The target is the E2 NEDD8-conjugating enzyme from Rhabditida.

Target sequence: MLNLQKRINGVDEEKTYLGTRISIRDKLLSQEIKELESSLKKVPSCKLHFPSTSALHNMELTVSPVEGIYKGGIFKFTIAVPPEYNNVPPVVKCLTRVWHPNITEEGSICLSLLRQNSLDGYGWMPTRRLIDVVLGLDSLFTDLIDFDDALNATAAQQWSTNKEAYIAKVRDYIVRFCR

Starting minibinder sequence: MGLSRRFRRAVRGSSREEFEIAAEAYRTLRKVFPDEETADDWFELLIEERDHPDASREDMLDSVEDPEPDEWRHIANTAWLMKLYLSRRRERLQ

This is the structural model for those sequences.
Amino acid sequence: MLNLQKRINGVDEEKTYLGTRISIRDKLLSQEIKELESSLKKVPSCKLHFPSTSALHNMELTVSPVEGIYKGGIFKFTIAVPPEYNNVPPVVKCLTRVWHPNITEEGSICLSLLRQNSLDGYGWMPTRRLIDVVLGLDSLFTDLIDFDDALNATAAQQWSTNKEAYIAKVRDYIVRFCR
Amino acid sequence: MGLSRRFRRAVRGSSREEFEIAAEAYRTLRKVFPDEETADDWFELLIEERDHPDASREDMLDSVEDPEPDEWRHIANTAWLMKLYLSRRRERLQ
């Protein structure tokens, strides 16, 4: 009957939908990788590495701050671009153990532009690009602003109340974990 | 791209902020569907589905054969701006 053929086509549509999503993600990624390479020539603190040339949706970012409290540290992140990109943000994790109000010692990151399902204009939006993610991650090491929603409340309180102790702990972590 | 009569009717009663969001959504939509009648059909569907702009996003994608990356971004951004518009309007009226 017509319903059986529609059911068969429905299964084919689901398979085609996932393949279409991956194809779109890969087209966006191809465009954005070119933009990243061009843009990062002007950003000496940031280097991208692709662990597998057959899976460009997985990236490693190395941030080496050139000034400030975190200077001398090497901070590595994984950036995974899911098939639903750019409707959803990439998945980002910090591989380096660091003392920071918005990066937990376990590698979780608080960066507003990575917040999914936010309609406040500060979260993830389809107009955002991977360069925005990279620059956002870089900015974690230079923009020392108030941390009302810090993931590492101890580090945030320390920055707020005893900057000297905060800096000393950051430097100790860099020597021990971020070189 | 101008704002059509059908667009203005669809957003009647919006605040200044809401109107600006919807206008940006409409202009973005016109980059993919430059024909005014086609764009107006999609825009009216987006605004009338209230809680389901994501469904309209998928329907717009299905209507464009092998979309270029920019077309994809415009469709995704249009749907997102409409979610924002509807959310702001709902909050203001309630």

Every structure and binding outcome described here is computed rather than measured.

Trial 1 mutates the starting binder, the initial reference, from P to H at position 69 and W to Y at position 72. P69 rests against target K27, while W72 contacts target R21, I24 and L28 and hydrogen-bonds to N86. Predicted affinity falls sharply. No reliable complex is modelled, and either mutation could be responsible.

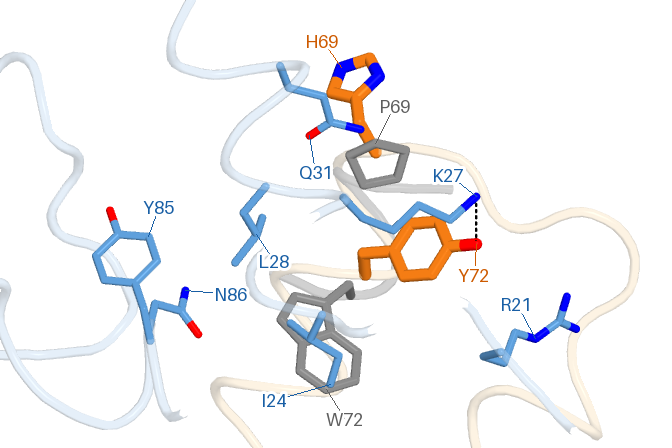
P to H at position 69 and W to Y at position 72, with old side chains gray, new ones orange, and target residues, including I24, K27 and L28, blue. Dashes in these pictures mark polar contacts in a single prediction; the description keeps to bonds found in a majority of the models.

Trial 2 combines E to K at position 58 with N to D at position 77. E58 grazes target Y17 and N87, and N77 lies against target T127. The predicted effect is strongly negative. The binder has no dependable placement, and the two charge changes cannot be judged separately.

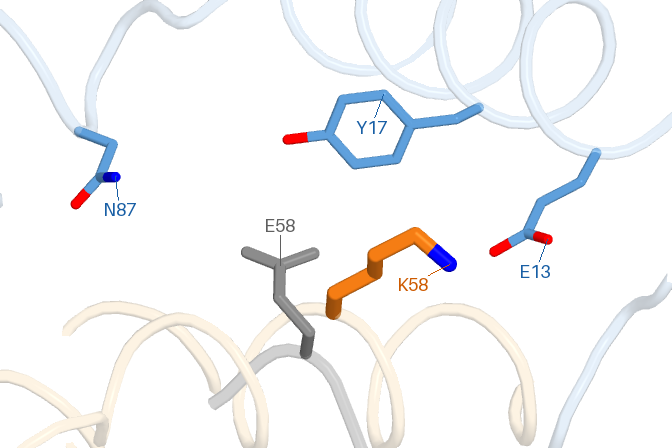
E to K at position 58, near target E13, Y17 and N87.

Trial 3 changes W to L at position 72 and R to S at position 73. Next to the patch covered by W72, binder R73 contacts target L28 and R129, hydrogen-bonds to Q31 and forms a salt bridge with E32. Predicted affinity falls steeply. No credible binding mode emerges, plausibly because two well-connected side chains shrink at once.

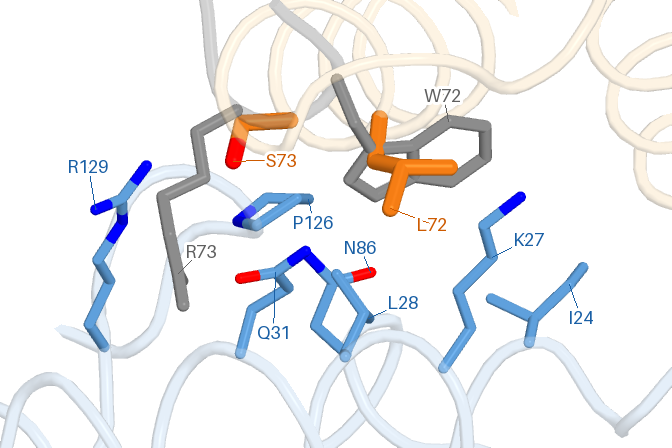
W to L at position 72 and R to S at position 73, near target I24, L28 and Q31.

Trial 4 introduces P to E at position 69 and L to E at position 84, both in binder helix 5. The proline meets target K27, and the leucine brushes target L119. The result is a large fall in predicted affinity. Although glutamate could in principle pair with target K27, the complex is too uncertain to show this.

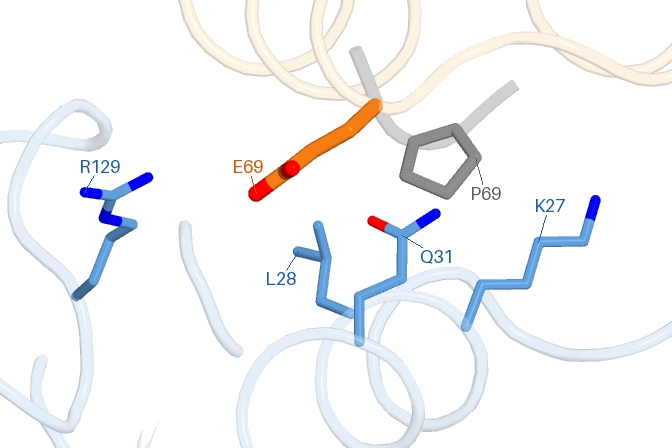
P to E at position 69, near target K27, L28 and Q31.

Trial 5 pairs D to E at position 59 with L to K at position 84. D59 has no consistent target contact, and L84 only skims target L119. Predicted affinity rises, and this variant becomes the reference. E59 still lacks a steady partner and K84 remains marginal, so the contacts do not explain the gain.

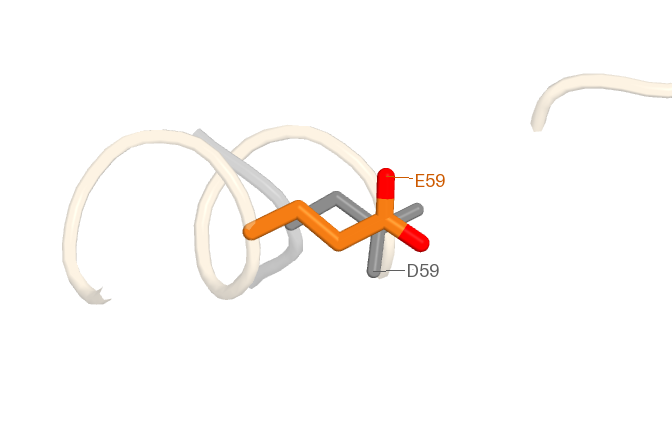
D to E at position 59, with no target residue close enough to draw.

Trial 6 changes S to V at position 56 in binder helix 4, where serine makes no lasting contact. The predicted effect is positive, and valine is carried forward. V56 only brushes target L4, but binder L45, H52 and A55 now meet target L4, I8 and R7, respectively. A small nonpolar side chain may help seat this face against the target's N-terminal helix.

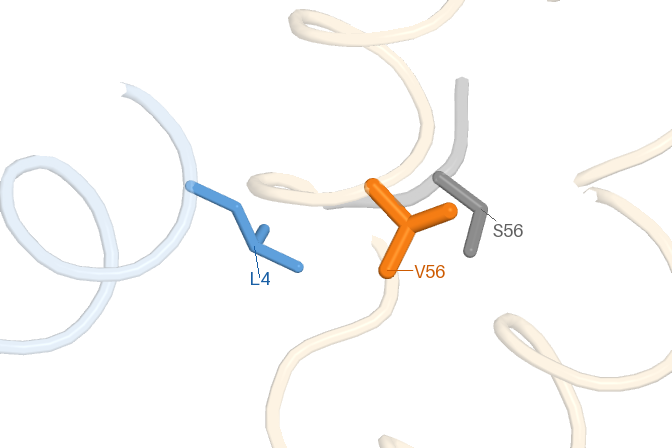
S to V at position 56, beside target L4.

Trial 7 tests P to M at position 69, replacing the ring that leans on target K27. Predicted affinity falls markedly. The complex cannot be modelled with confidence. As the histidine and glutamate variants fare similarly, the site may need proline's compact shape or its backbone constraint at the start of helix 5.

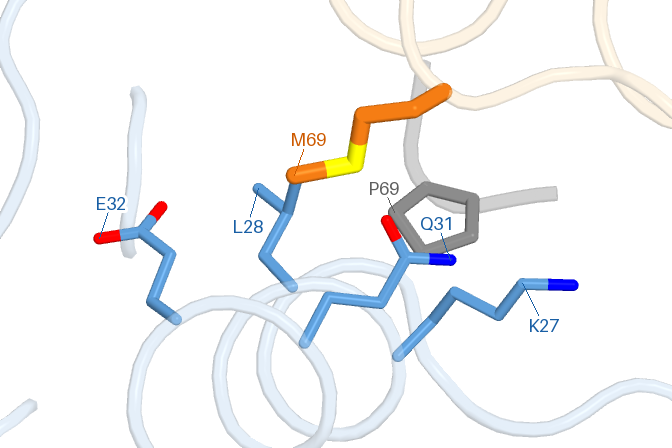
P to M at position 69, near target K27, L28, Q31 and E32.

Trial 8 mutates D to L at position 70, whose aspartate hydrogen-bonds to target Q31 in the reference. The predicted effect is negative. L70 finds no steady partner, and its hydrocarbon side chain cannot accept a hydrogen bond, which probably accounts for the loss.

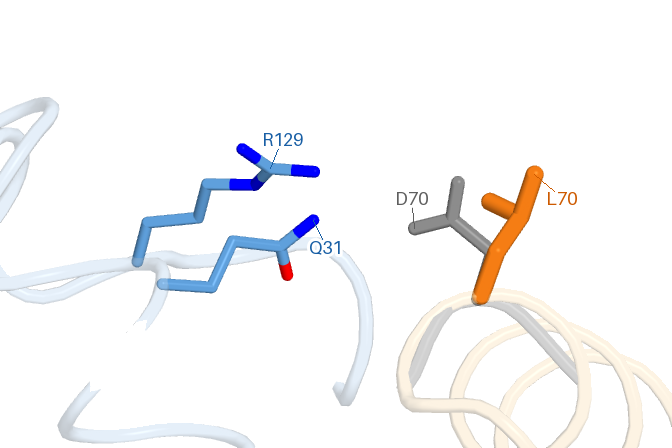
D to L at position 70, near target Q31 and R129.

Trial 9 combines R to Y at position 57, E to Q at position 58 and D to E at position 70. In the reference, these residues contact target N87, R7 and Q31, respectively. Predicted affinity falls substantially. Y57 hydrogen-bonds to target R21 and N87, and Q58 contacts target R7 and Y17, but E70 scarcely reaches target Q31. Hydrogen bonds from the binder's P67 backbone to target K27 and from binder W72 to target N86 also disappear, so the losses may outweigh the new bonds.

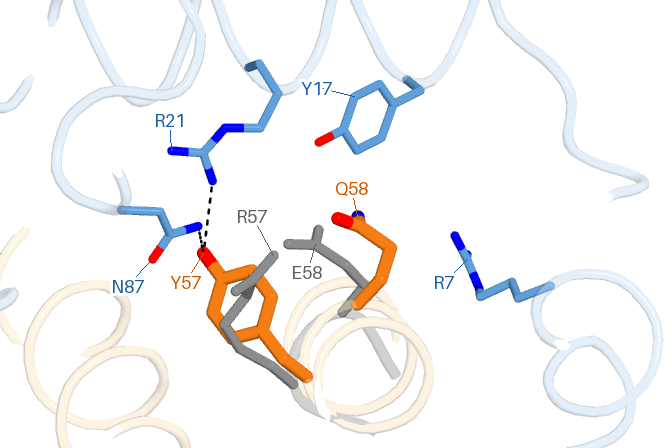
R to Y at position 57 and E to Q at position 58, near target R7, Y17, R21 and N87.

Trial 10 makes one mutation, R to A at position 73, where arginine engages target L28, Q31, E32 and R129. The predicted effect is large and negative. No trustworthy complex remains. Arginine's packing, hydrogen bond and salt bridge appear to matter more than any repulsion from target R129.

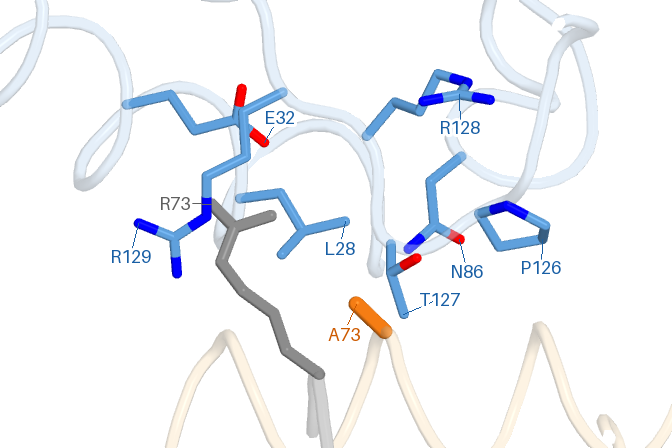
R to A at position 73, near target L28, E32 and R129.

Trial 11 joins P to I at position 67 with R to A at position 73. The backbone of binder loop residue P67 hydrogen-bonds to target K27, while R73 holds target Q31 and E32. Predicted affinity again falls sharply, with no reliable placement. The alanine suffices for such a loss, so little can be inferred about isoleucine.

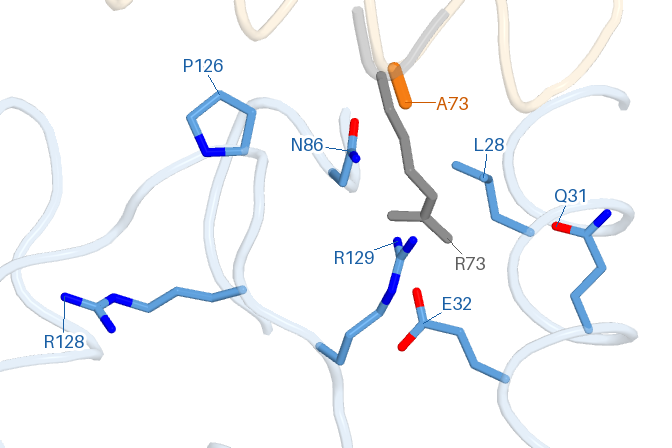
R to A at position 73, with target L28, Q31 and E32.

Trial 12 changes R to M at position 57, which lies against target N87, and R to K at position 73, the partner of target Q31 and E32. The predicted effect is heavily negative. M57 keeps its contact, but K73 retains only target L28, and binder P67 and D70 lose their hydrogen bonds. Positive charge alone seems unable to replace arginine's longer reach and multiple hydrogen-bond donors, although methionine may share the blame.

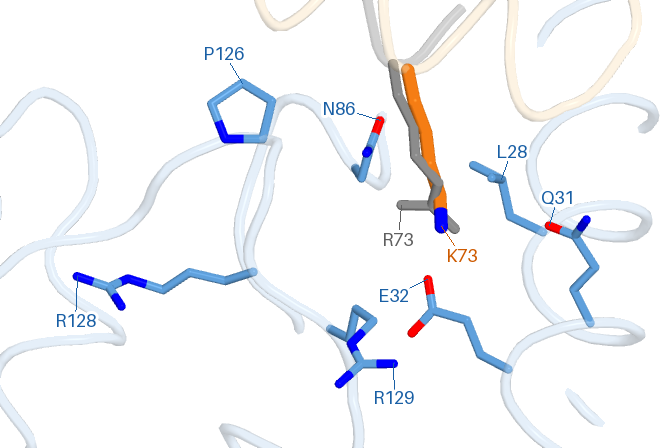
R to K at position 73, near target L28, Q31 and E32.

Trial 13 introduces V to L at position 56 and W to M at position 80. V56 lightly touches target L4, while W80 covers target L119, M125 and P126. Predicted affinity falls far below that of the reference. The binding mode is uncertain; losing a broad ring over this nonpolar loop patch is a likely cause, but is not tested alone.

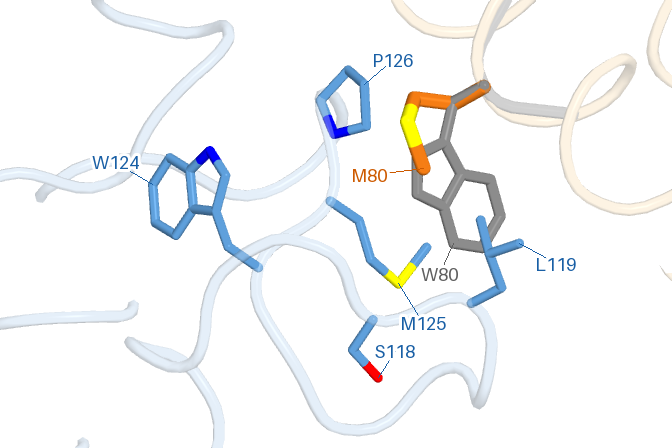
W to M at position 80, laid onto the reference pose beside target L119, M125 and P126.

Trial 14 pairs L to I at position 45, in binder helix 3, with K to E at position 84. L45 sits against target L4, and K84 grazes target L119. A strongly negative predicted effect follows. I45 contacts target M1 instead, E84 settles against target L119, and binder P67 loses its backbone bond. Either altered branching or reversed charge could be shifting the binder.

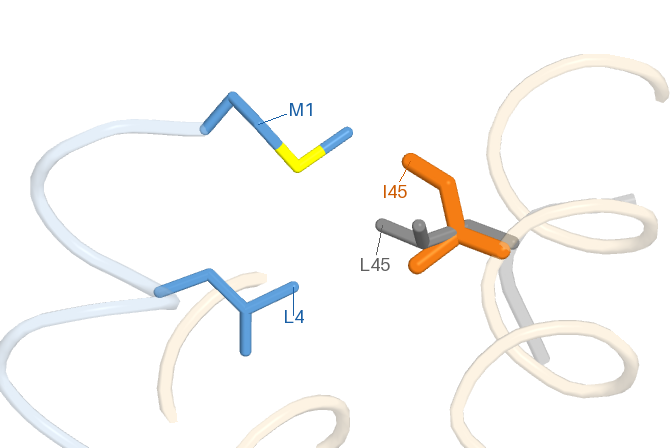
L to I at position 45, near target M1 and L4.

Trial 15 mutates H to W at position 52 and D to Y at position 70. H52 reaches target I8 from a loop, and D70 bonds to target Q31. Predicted affinity falls greatly. Neither new ring holds a contact, and binder L45, A55 and E58 lose their packing against target L4 and R7, suggesting that the added bulk is poorly accommodated.

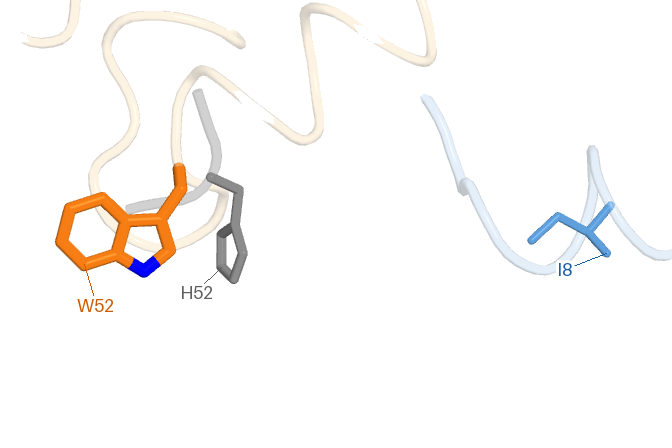
H to W at position 52, with target I8.

Trial 16 changes R to Q at position 57, E to D at position 58 and L to R at position 61. These helix 4 residues touch target N87, R7 and I24, respectively. Predicted affinity rises, and all three mutations enter the reference. Q57 hydrogen-bonds to target N87, D58 stays against target R7, and R61 retains target I24 despite like charges nearby at R7 and R21. Binder W80 gains a hydrogen bond to the target S118 backbone, while binder D66, P67 and W72 lose polar interactions. The new bonds may compensate, but no single mutation can be credited.

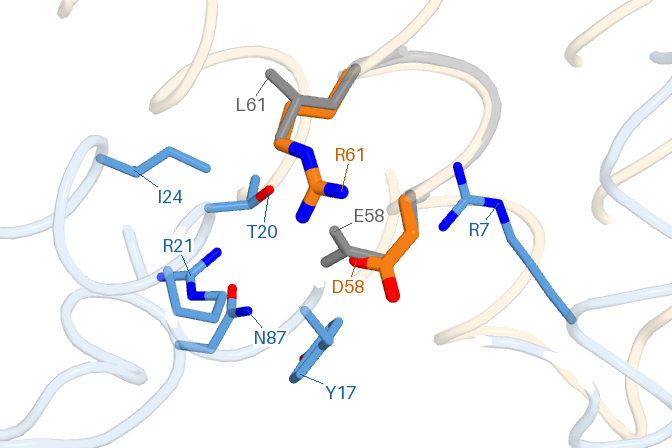
E to D at position 58 and L to R at position 61, near target R7, R21 and I24.

Trial 17 combines Q to R at position 57 with W to I at position 72. Q57 bonds to target N87, and W72 now lies across target I24, K27 and L28. The predicted effect is positive, and both mutations are kept. R57 both bonds to and presses against target N87, and I72 preserves all three packing contacts. Binder D66 and P67 regain their salt bridge and backbone bond to target K27, perhaps because the smaller isoleucine lets their loop settle.

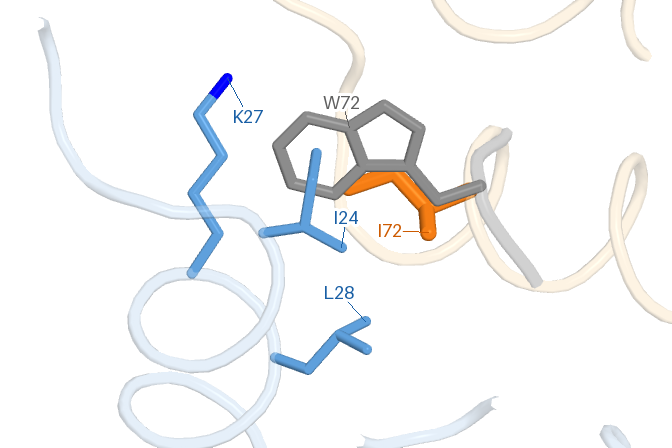
W to I at position 72, against target I24, K27 and L28.

This variant is the best overall, with predicted affinity far above that of the start. It differs by V56, D58, E59, R61, I72 and K84.

Final sequence: MGLSRRFRRAVRGSSREEFEIAAEAYRTLRKVFPDEETADDWFELLIEERDHPDAVRDEMRDSVEDPEPDEIRHIANTAWLMKKYLSRRRERLQ

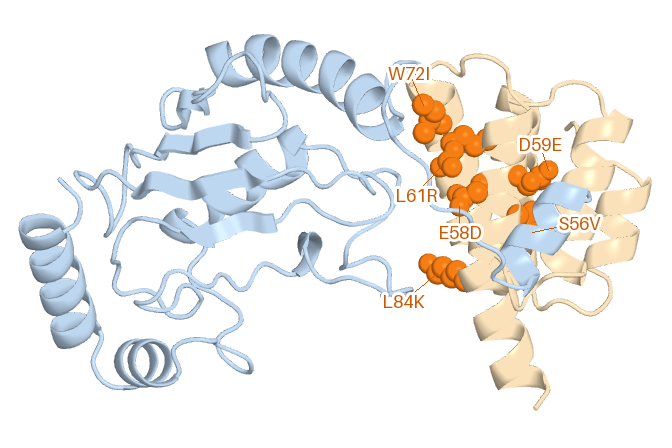
The final complex, with the target pale blue, the binder pale orange and side chains that differ from the start as orange spheres.

The predictions favor a binder anchored through helix 5, with the clearest evidence for proline at position 69 and for arginine at 73, facing target Q31 and E32. Aspartate at 70 suits target Q31 and, in the final model, pairs with target R129. Combined mutations suggest a broad aromatic at 80 over target L119, M125 and P126, and a hydrophobic residue at 72 over target I24 and L28, where isoleucine suffices.

Around this core, the favored design places binder L45 and V56 on target L4, H52 on target I8 and R57 on target N87. Acidic binder residues meet target charges, with E59 and D62 pairing with R7 and D66 with K27. The predictions argue against replacing binder P69 or R73, even with lysine at 73, and against nonpolar or longer side chains at 70. Less certainly, they disfavor a smaller residue at 80, extra bulk at 52 and glutamate at 84.